# Fitting a nanobody to a helical repeat protein

How do we cover a helical surface where greasy side chains lie right beside charged ones? A binder has to bury the first kind without stranding the second away from water. That is the problem posed by our target, the pentacotripeptide-repeat region of a PRORP domain-containing protein from Selaginella moellendorffii.

Here is the target: MPEKNPYSWTLLVYGYAQLGLLERALGVFVAMPEKDLVALTAMMDSYTRNAAFDRAVEIFNEAKLVESPDRACFTSALVACSHWGRVGMGMRVLDSMERDYGLIPGEQHYRCVSDLWARAAERV

And here is our starting nanobody: QVQLQESGGGLVQAGGSLRLSCAASGTLSNINIMGWYRQAPGKERELVASIFRGRTKFYADSVKGRFTISRDNAKNTVYLQMNSLKPEDTAVYYCAVFNDDDDSDDDDNNYWGQGTQVTVSS

This is the structural model for those sequences.
């Protein structure tokens, strides 16, 4: 592994995730001495792209325990719920964003839940 | 559970306005989304506008600036004000509600009205 600083670890995780190399991204992530929100979010996005939505939500719950999630982390959680097709879960995540973390949702957060609902309605 | 009653559709000339109403009966949870879908002949049903928890609004790009969704929380009634109507807005408009009642089965939490026809003549 190249000499590691926080940016090197996070860049590798992100890079492998973008290439669709989930196992390599996970290997780097596990080896990180200290996980930051950027790396946690990158792993959530990687799991989501590989249809491992339950694993993406597990990472989000870990982020809630060790860090205070930011707007980007909430975006990735909502995207995971959206691809998973879990309308109720997505709505609960969105509701908690302001109520529990003091983060004002942006239009993209509301759009994500509305798009999720629209796709769920089409499957009926 | 939840039952929806729609009204306000009709025939209007291009550039005109209509106001749709949808009254929801039954018990709504604290976490719900209400909205309007439409289905034009030969097209798939699409979300037009929604309102999350009676406050936060979303609009499809095709109707932004022309349509306004609102909700009377005391009456559990959602409205769609449709201005500057175009022939492309011609469709059956359906009221819909997703009511998150702690049940893990999302399929049982969707409710639909019977639809109301909106026809915009050129």
């Amino acid at each position: 592994m190249p000499e590691k600083n926080p940016y090197s670890w996070t860049l590798l995780v992100y890079g492998y995730a973008q290439l669709g190399l989930l196992e390599r991204a996970l290997g780097v992530f596990v080896a990180m001495p200290e996980k930051d929100l950027v790396a946690l979010t990158a792993m959530m996005d990687s799991y989501t792209r590989n249809a491992a939505f339950d694993r993406a939500v597990e990472i989000f719950n870990e982020a809630k325990l060790v860090e205070s999630p930011d707007r980007a982390c909430f975006t990735s959680a909502l995207v995971a719920c959206s691809h998973w097709g879990r309308v109720g879960m997505g709505m609960r995540v969105l509701d908690s964003m302001e109520r529990d973390y003091g983060l004002i949702p942006g239009e993209q957060h509301y759009r994500c839940v509305s798009d999720l609902w629209a796709r769920a309605a089409e499957r009926v | 559970q939840v039952q929806l009653q729609e009204s306000g559709g009709g025939l209007v000339q291009a550039g005109g306005s209509l106001r749709l109403s949808c009254a929801a009966s039954g018990t709504l949870s604290n976490i719900n989304i209400m909205g309007w879908y439409r289905q034009a002949p030969g097209k798939e049903r699409e979300l037009v506008a929604s309102i999350f928890r009676g406050r936060t609004k979303f609009y499809a790009d095709s109707v932004k600036g022309r349509f306004t969704i609102s909700r009377d929380n005391a009456k559990n009634t959602v409205y769609l004000q449709m201005n500057s109507l175009k022939p492309e807005d011609t469709a059956v408009y359906y009221c819909a509600v997703f009511n998150d009642d702690d049940d893990s089965d999302d399929d049982d939490n969707n409710y639909w009205g019977q639809g109301t026809q909106v026809t915009v003549s050129s």

Numbering runs sequentially along each chain, without an antibody scheme. Every structure, and every verdict on whether binding rises, falls or holds, is computed rather than measured.

At the outset, the binder's Y37, L47, S50 and A96 gather around target W117. In CDR2, F52 lies against target M91 and L94, and F58 against target R111 and S114, while CDR3 reaches target V87 and R92. We make each variant from the best design so far, which we call the parent sequence.

## 1. G54N/D107G

With G54N/D107G in place, the binder is predicted to far outperform the starting sequence. In CDR2, glycine has no lasting contact, whereas N54 rests against target Y110 and hydrogen-bonds to it. Nearby, binder N32 takes over from I31 at target M91 and D95. Position 107, in CDR3, stays unengaged, so the asparagine is the likelier contributor, though we cannot separate the two. Both mutations enter the parent sequence.

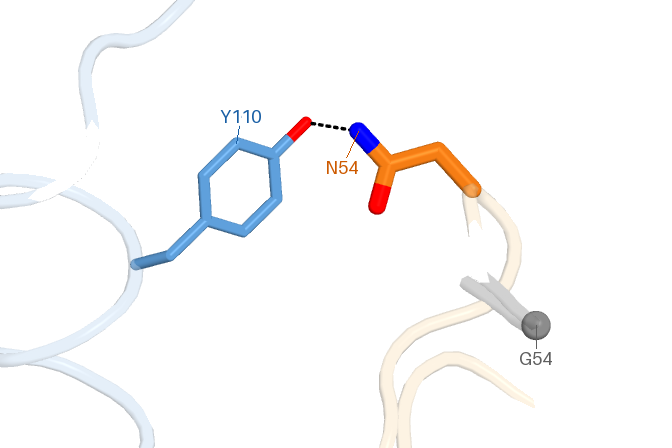
G54N beside target Y110, with the old binder laid onto the new pose, the old residue in gray, the new in orange and the target's in blue. These views use one predicted model apiece and draw its polar contacts as dashes; some don't hold up in repeat predictions, and the text doesn't count them.

## 2. F52L/F58Y

Introducing F52L/F58Y sharply lowers predicted affinity. In the parent sequence these CDR2 rings flank one target helix: F52 touches its Y110, V113 and S114, plus neighboring L94, and F58 touches its E107, Y110, R111 and S114. The variant cannot be placed reliably, so we cannot tell which replacement hurts. We keep both phenylalanines.

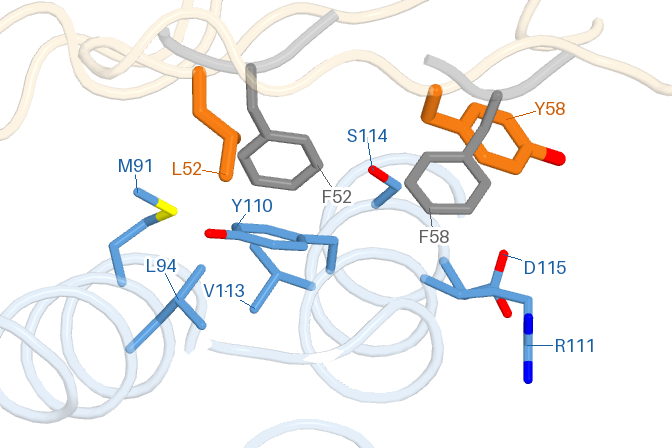
F52L/F58Y with target residues including L94, Y110, R111 and S114.

## 3. S50T/N54Q

With the parent sequence as the baseline, S50T/N54Q greatly lowers computed affinity. Each CDR2 side chain grows by just one carbon. Yet T50, still against target W117, loses the hydrogen bond to target S114, Q54 lets go of target Y110, and the binder shifts. These polar contacts probably depend on precise geometry.

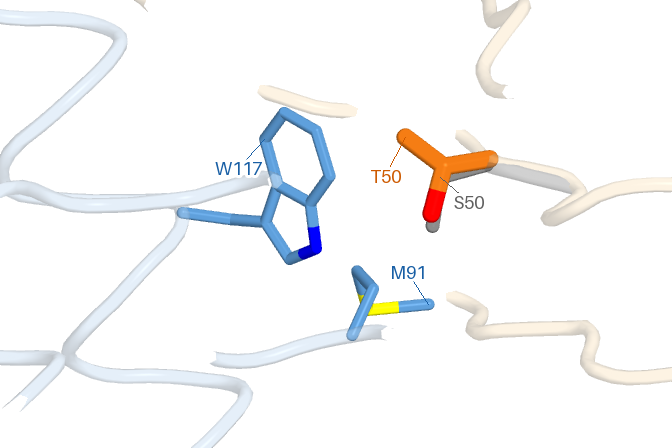
S50T near target M91 and W117, with the old binder superimposed on the new pose.

## 4. F58I/D105T

From F58I/D105T, essentially no effect on affinity is expected. Isoleucine gives up target E107 but still covers Y110, R111 and S114, which suggests that a nonpolar side chain can serve here without a ring. Position 105, in CDR3, has no stable partner before or after. The parent sequence stays as it is.

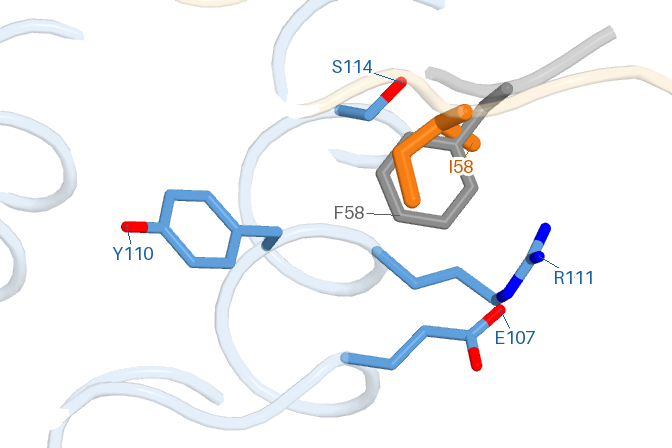
F58I against target E107, Y110, R111 and S114.

## 5. N32T/F52W/F98K/D100F

Carrying N32T/F52W/F98K/D100F, the binder is predicted to underperform the parent sequence. In CDR1, T32 drops the contacts with target M91 and D95. W52 occupies much of the old ring's site and hydrogen-bonds to target S114, while binder S50 loses that bond. In CDR3, F100 replaces a carboxylate near target D95 and settles on M91 and R92, but K98 brings a charge against the target's nonpolar V87, M91 and W117. Helpful and harmful changes may well be mixed here.

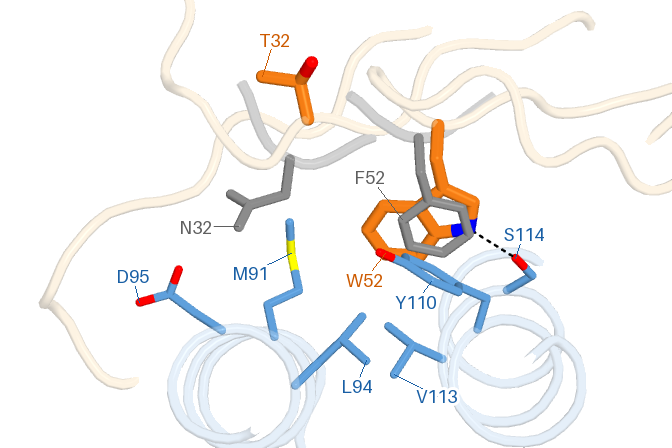
F52W and N32T with target M91, L94, D95, Y110, V113 and S114.

## 6. F58W/D102G

Introducing F58W/D102G lowers the binder's modelled affinity. Tryptophan is larger than phenylalanine, yet it covers less, retaining only target S114. Meanwhile, glycine at 102 removes a CDR3 salt bridge to target R92. Either loss could explain the decline.

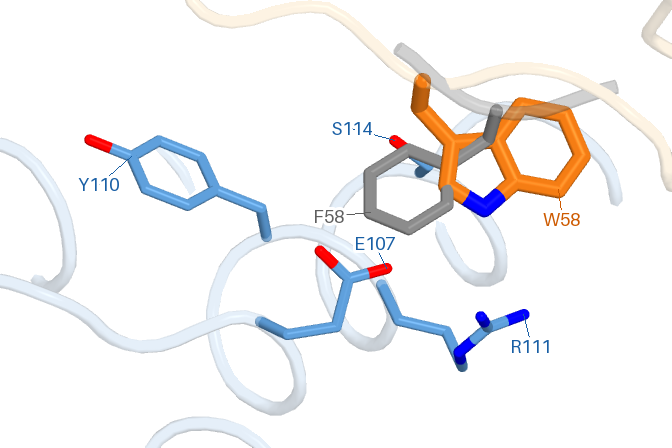
F58W beside target E107, Y110, R111 and S114.

## 7. N30R/F52I

Relative to the parent sequence, N30R/F52I lowers predicted affinity steeply. In CDR1, N30 only grazes target D95, and arginine finds no lasting partner. I52 keeps target Y110 and V113 but trades L94 and S114 for M91. A branched chain may fill this space less well than a flat ring, and a new salt bridge from binder R53 to target D95 does not rescue the variant.

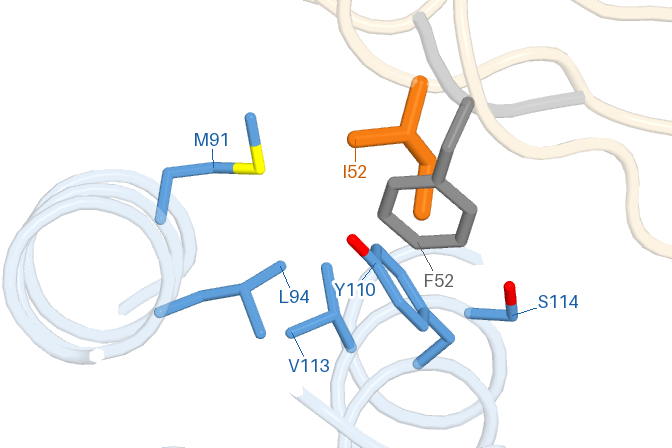
F52I among target M91, L94, Y110, V113 and S114.

## 8. F52M/D105E

The expected effect of F52M/D105E on affinity is strongly detrimental. No trustworthy arrangement of the complex emerges, so we have no new contacts to read. Since binder D105 is unengaged in the parent sequence, suspicion falls on exchanging the rigid, well-seated F52 for flexible methionine.

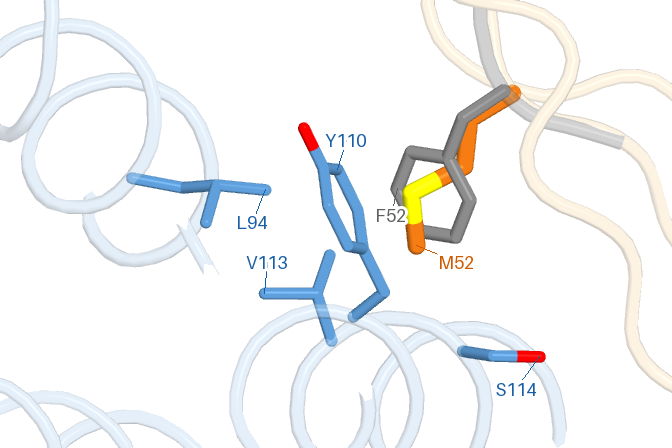
F52M with target L94, Y110, V113 and S114.

## 9. G35K/F52P/F58W/D105Y

With G35K/F52P/F58W/D105Y in place, the binder falls far behind the parent sequence in the prediction. Its position is uncertain, so we can only reason from chemistry. Lysine adds bulk and charge where G35, in CDR1, just brushes target W117, and proline removes the ring at 52 while constraining the backbone.

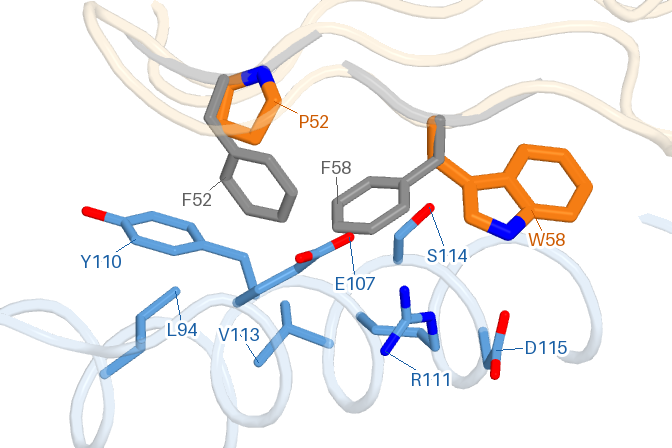
F58W and F52P laid onto the earlier design's pose, near target L94, Y110, R111 and S114.

## 10. F52Y/D105Y

Introducing F52Y/D105Y greatly reduces computed affinity. Y52 hydrogen-bonds to target D95 and picks up M91 but leaves S114, while Y105 remains free. Binder R53 and R55 even gain salt bridges to target D95 and E98. However, the hydrogen bonds from binder Y37 to the target W117 backbone and from binder S50 to target S114 disappear. The new polar contacts may come at the expense of the overall fit.

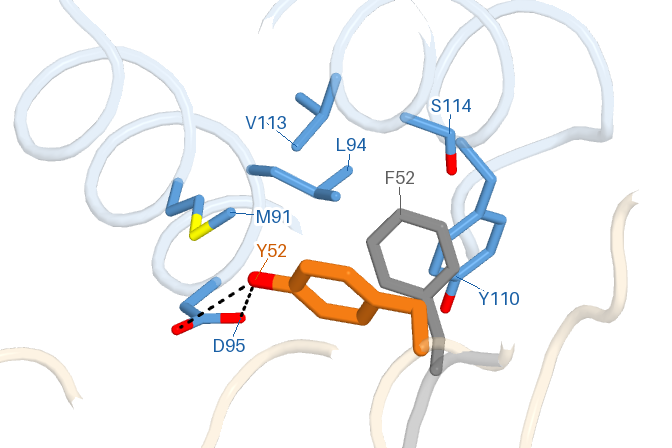
F52Y with target M91, L94, D95, Y110, V113 and S114.

## 11. F52Y/D105Q

Against the same baseline, F52Y/D105Q lowers predicted affinity by a wide margin. Y52 bonds to target D95 and now also to the M91 backbone, Q105 holds nothing, and binder Y37 again loses its bond to target W117. Seeing this with different residues at 105 points toward the tyrosine at 52, whose hydroxyl may draw the ring out of position.

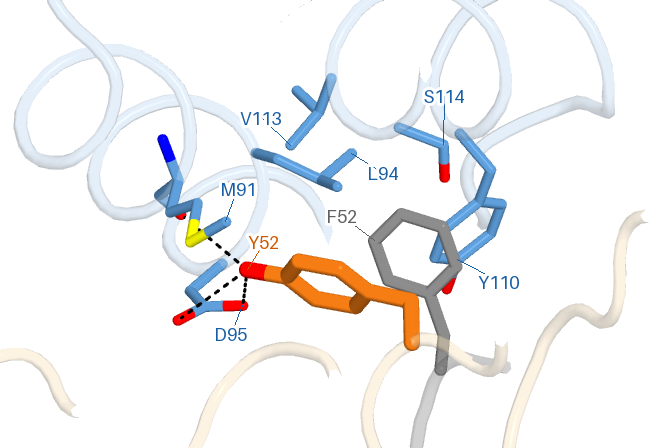
F52Y alongside target residues including M91, D95 and Y110.

## 12. F58N/F98I

For F58N/F98I, the modelled effect on affinity is severely detrimental. Small, polar N58 reaches only target S114. In CDR3, I98 touches target W117 but abandons V87, G88 and M91. We have plausibly lost nonpolar coverage at two separate parts of the site.

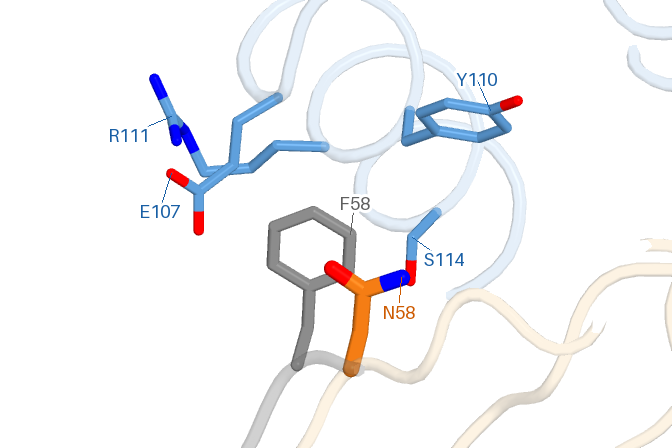
F58N facing target E107, Y110, R111 and S114.

## 13. S50T/N54S/A96L/D105W

With S50T/N54S/A96L/D105W, the binder is expected to do far worse than the parent sequence. T50 keeps its hydrogen bond this time, S54 still bonds to target Y110, and in CDR3, L96 adds target A121 and W105 reaches target M89. But framework Y37 loses both its packing and its hydrogen bond with target W117. Perhaps the larger residue at 96 crowds that spot.

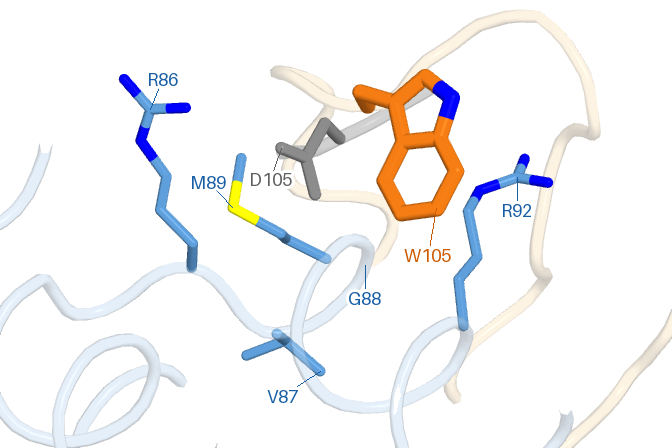
D105W near target R86, V87, G88, M89 and R92.

## 14. N32L/I33T/S50T/F52R

Bringing in N32L/I33T/S50T/F52R sharply cuts predicted affinity. There is no dependable structure to explain why. We can say that leucine cannot reproduce the side-chain hydrogen bonding of N32, that threonine adds polarity where binder I33 meets target M91 and W117, and that arginine puts a charge in the largely nonpolar site of F52.

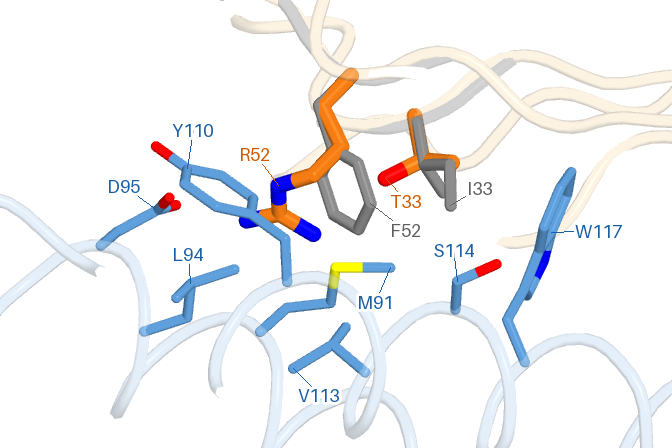
F52R and I33T laid onto the earlier design's pose, near target M91, L94, V113 and W117.

## 15. T56A/F98A/D103N/S104P

Compared with the parent sequence, T56A/F98A/D103N/S104P gives much lower computed affinity. In CDR2, A56 still touches target Y110. In CDR3, A98 meets target M91 and W117 but loses V87 and G88, N103 stays free, and P104 merely skims target R86. Binder F52 and F58 also slip off target S114 and E107, respectively, so trimming side chains may loosen the surrounding fit.

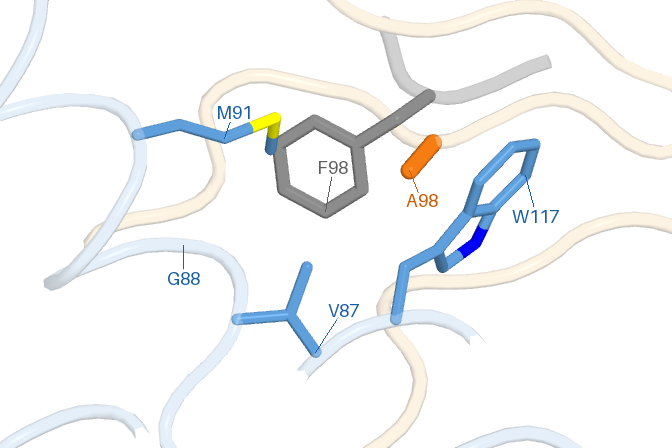
F98A with target V87, G88, M91 and W117.

## 16. T56A/F58Y/A96V/D105N

The predicted effect of T56A/F58Y/A96V/D105N on affinity is heavily detrimental. A56 and V96 keep their partners, target Y110 and W117, and N105 has none. Y58, though, loses target E107 and Y110, and binder Y37 moves its hydrogen bond from the backbone of target W117 to that of A118. Again a larger residue at 96 accompanies a disturbed Y37, although the cause is not isolated.

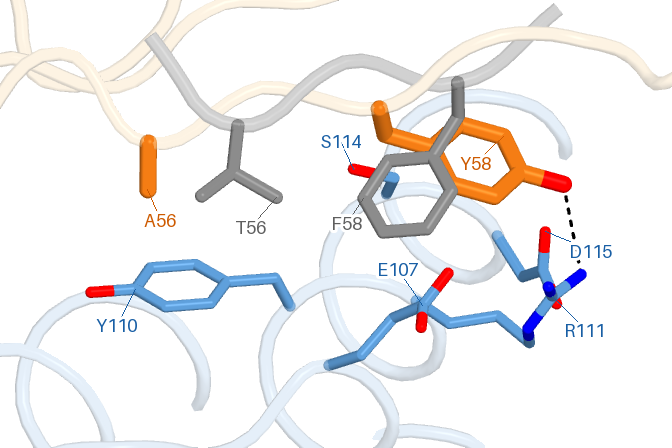
F58Y and T56A beside target E107, Y110, R111, S114 and D115.

## 17. R55G/T56V/D100L/N110T

With R55G/T56V/D100L/N110T in place, the binder is predicted to outperform the parent sequence. Binder D100 holds a negative charge near target D95, whereas leucine nestles against M91, R92 and D95, and the backbone at binder D101 and S104 now hydrogen-bonds to target R92. Also in CDR3, T110 preserves the hydrogen bond to target W117 and adds packing. In CDR2, V56 stays on target Y110, and position 55 remains unengaged.

Less repulsion and better burial plausibly outweigh the lost contacts of binder N32 and the lost packing of N54, but no single mutation can claim the gain. All four join the parent sequence.

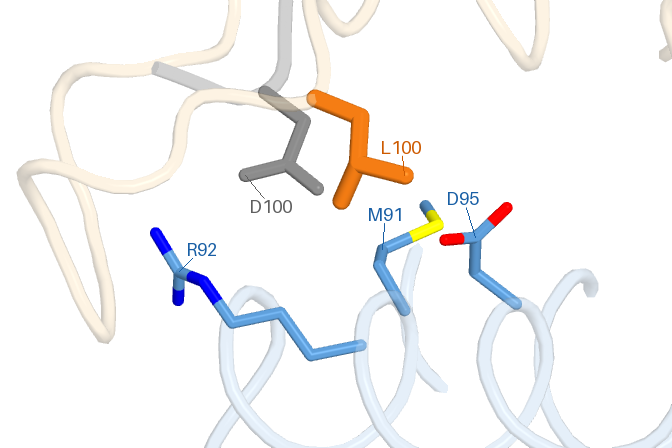
D100L against target M91, R92 and D95.

## 18. F52D/D105S

Introducing F52D/D105S drastically lowers modelled affinity. The variant has no reliable placement, but both mutations remove something. Aspartate substitutes a charge for the ring against target L94 and V113. And in the new parent sequence, D105 has a backbone hydrogen bond with target M89 and a salt bridge to target R92, a bridge that serine cannot form. We keep neither mutation.

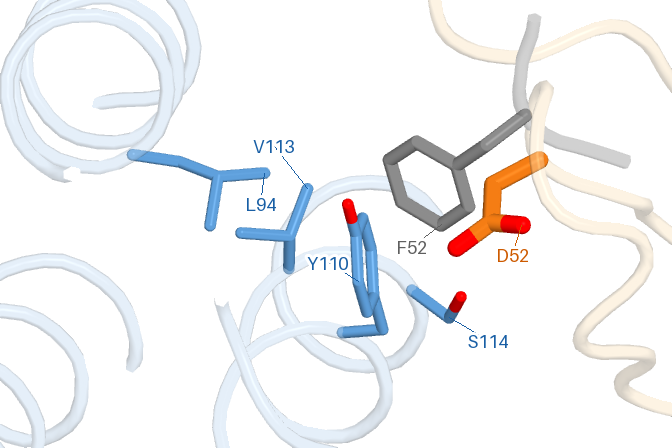
F52D with target L94, Y110, V113 and S114.

## What this target wants from a binder

Our best design is variant 17, which carries G54N/R55G/T56V/D100L/D107G/N110T and is predicted to bind far better than the start, with a confidently modelled interface.

Here is its sequence: QVQLQESGGGLVQAGGSLRLSCAASGTLSNINIMGWYRQAPGKERELVASIFRNGVKFYADSVKGRFTISRDNAKNTVYLQMNSLKPEDTAVYYCAVFNLDDDSDDGDNTYWGQGTQVTVSS

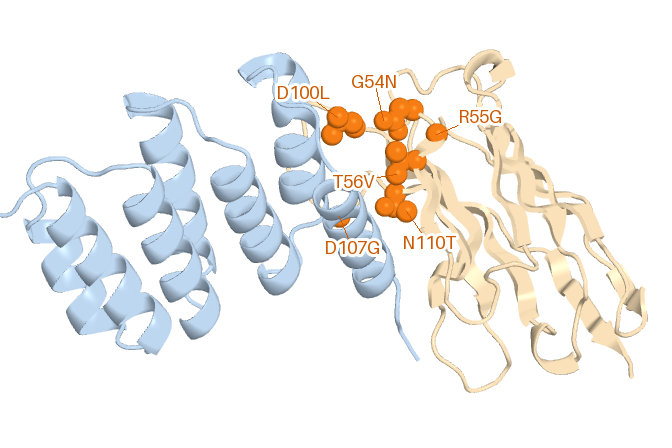
The final complex, with the target in pale blue, the binder in pale orange and side chains that differ from the start as orange spheres.

So what do the predictions favor? In CDR2, they favor phenylalanine at 52, against target L94, Y110, V113 and S114. Every variant replacing it fares worse, though always with other mutations alongside. Position 58 suits a nonpolar side chain spanning target Y110, R111 and S114, either phenylalanine or apparently isoleucine. Short polar residues, S50 and N54, supply hydrogen bonds to the same helix.

Around target W117, they favor keeping the binder's I33, Y37 and L47, a small alanine at 96, and a hydrogen-bonding residue at 110. In CDR3, the preferred combination has F98 and a nonpolar L100 over target M91, with acidic D105 and D106 paired to target R92 and R86.

They argue against extra bulk at binder 96, losing the ring at 98, polar or oversized residues at 58, and probably an acid facing target D95. And be wary of a new hydrogen bond or salt bridge that arrives with a disturbed fit around target S114 and W117, because in these models that trade does not pay.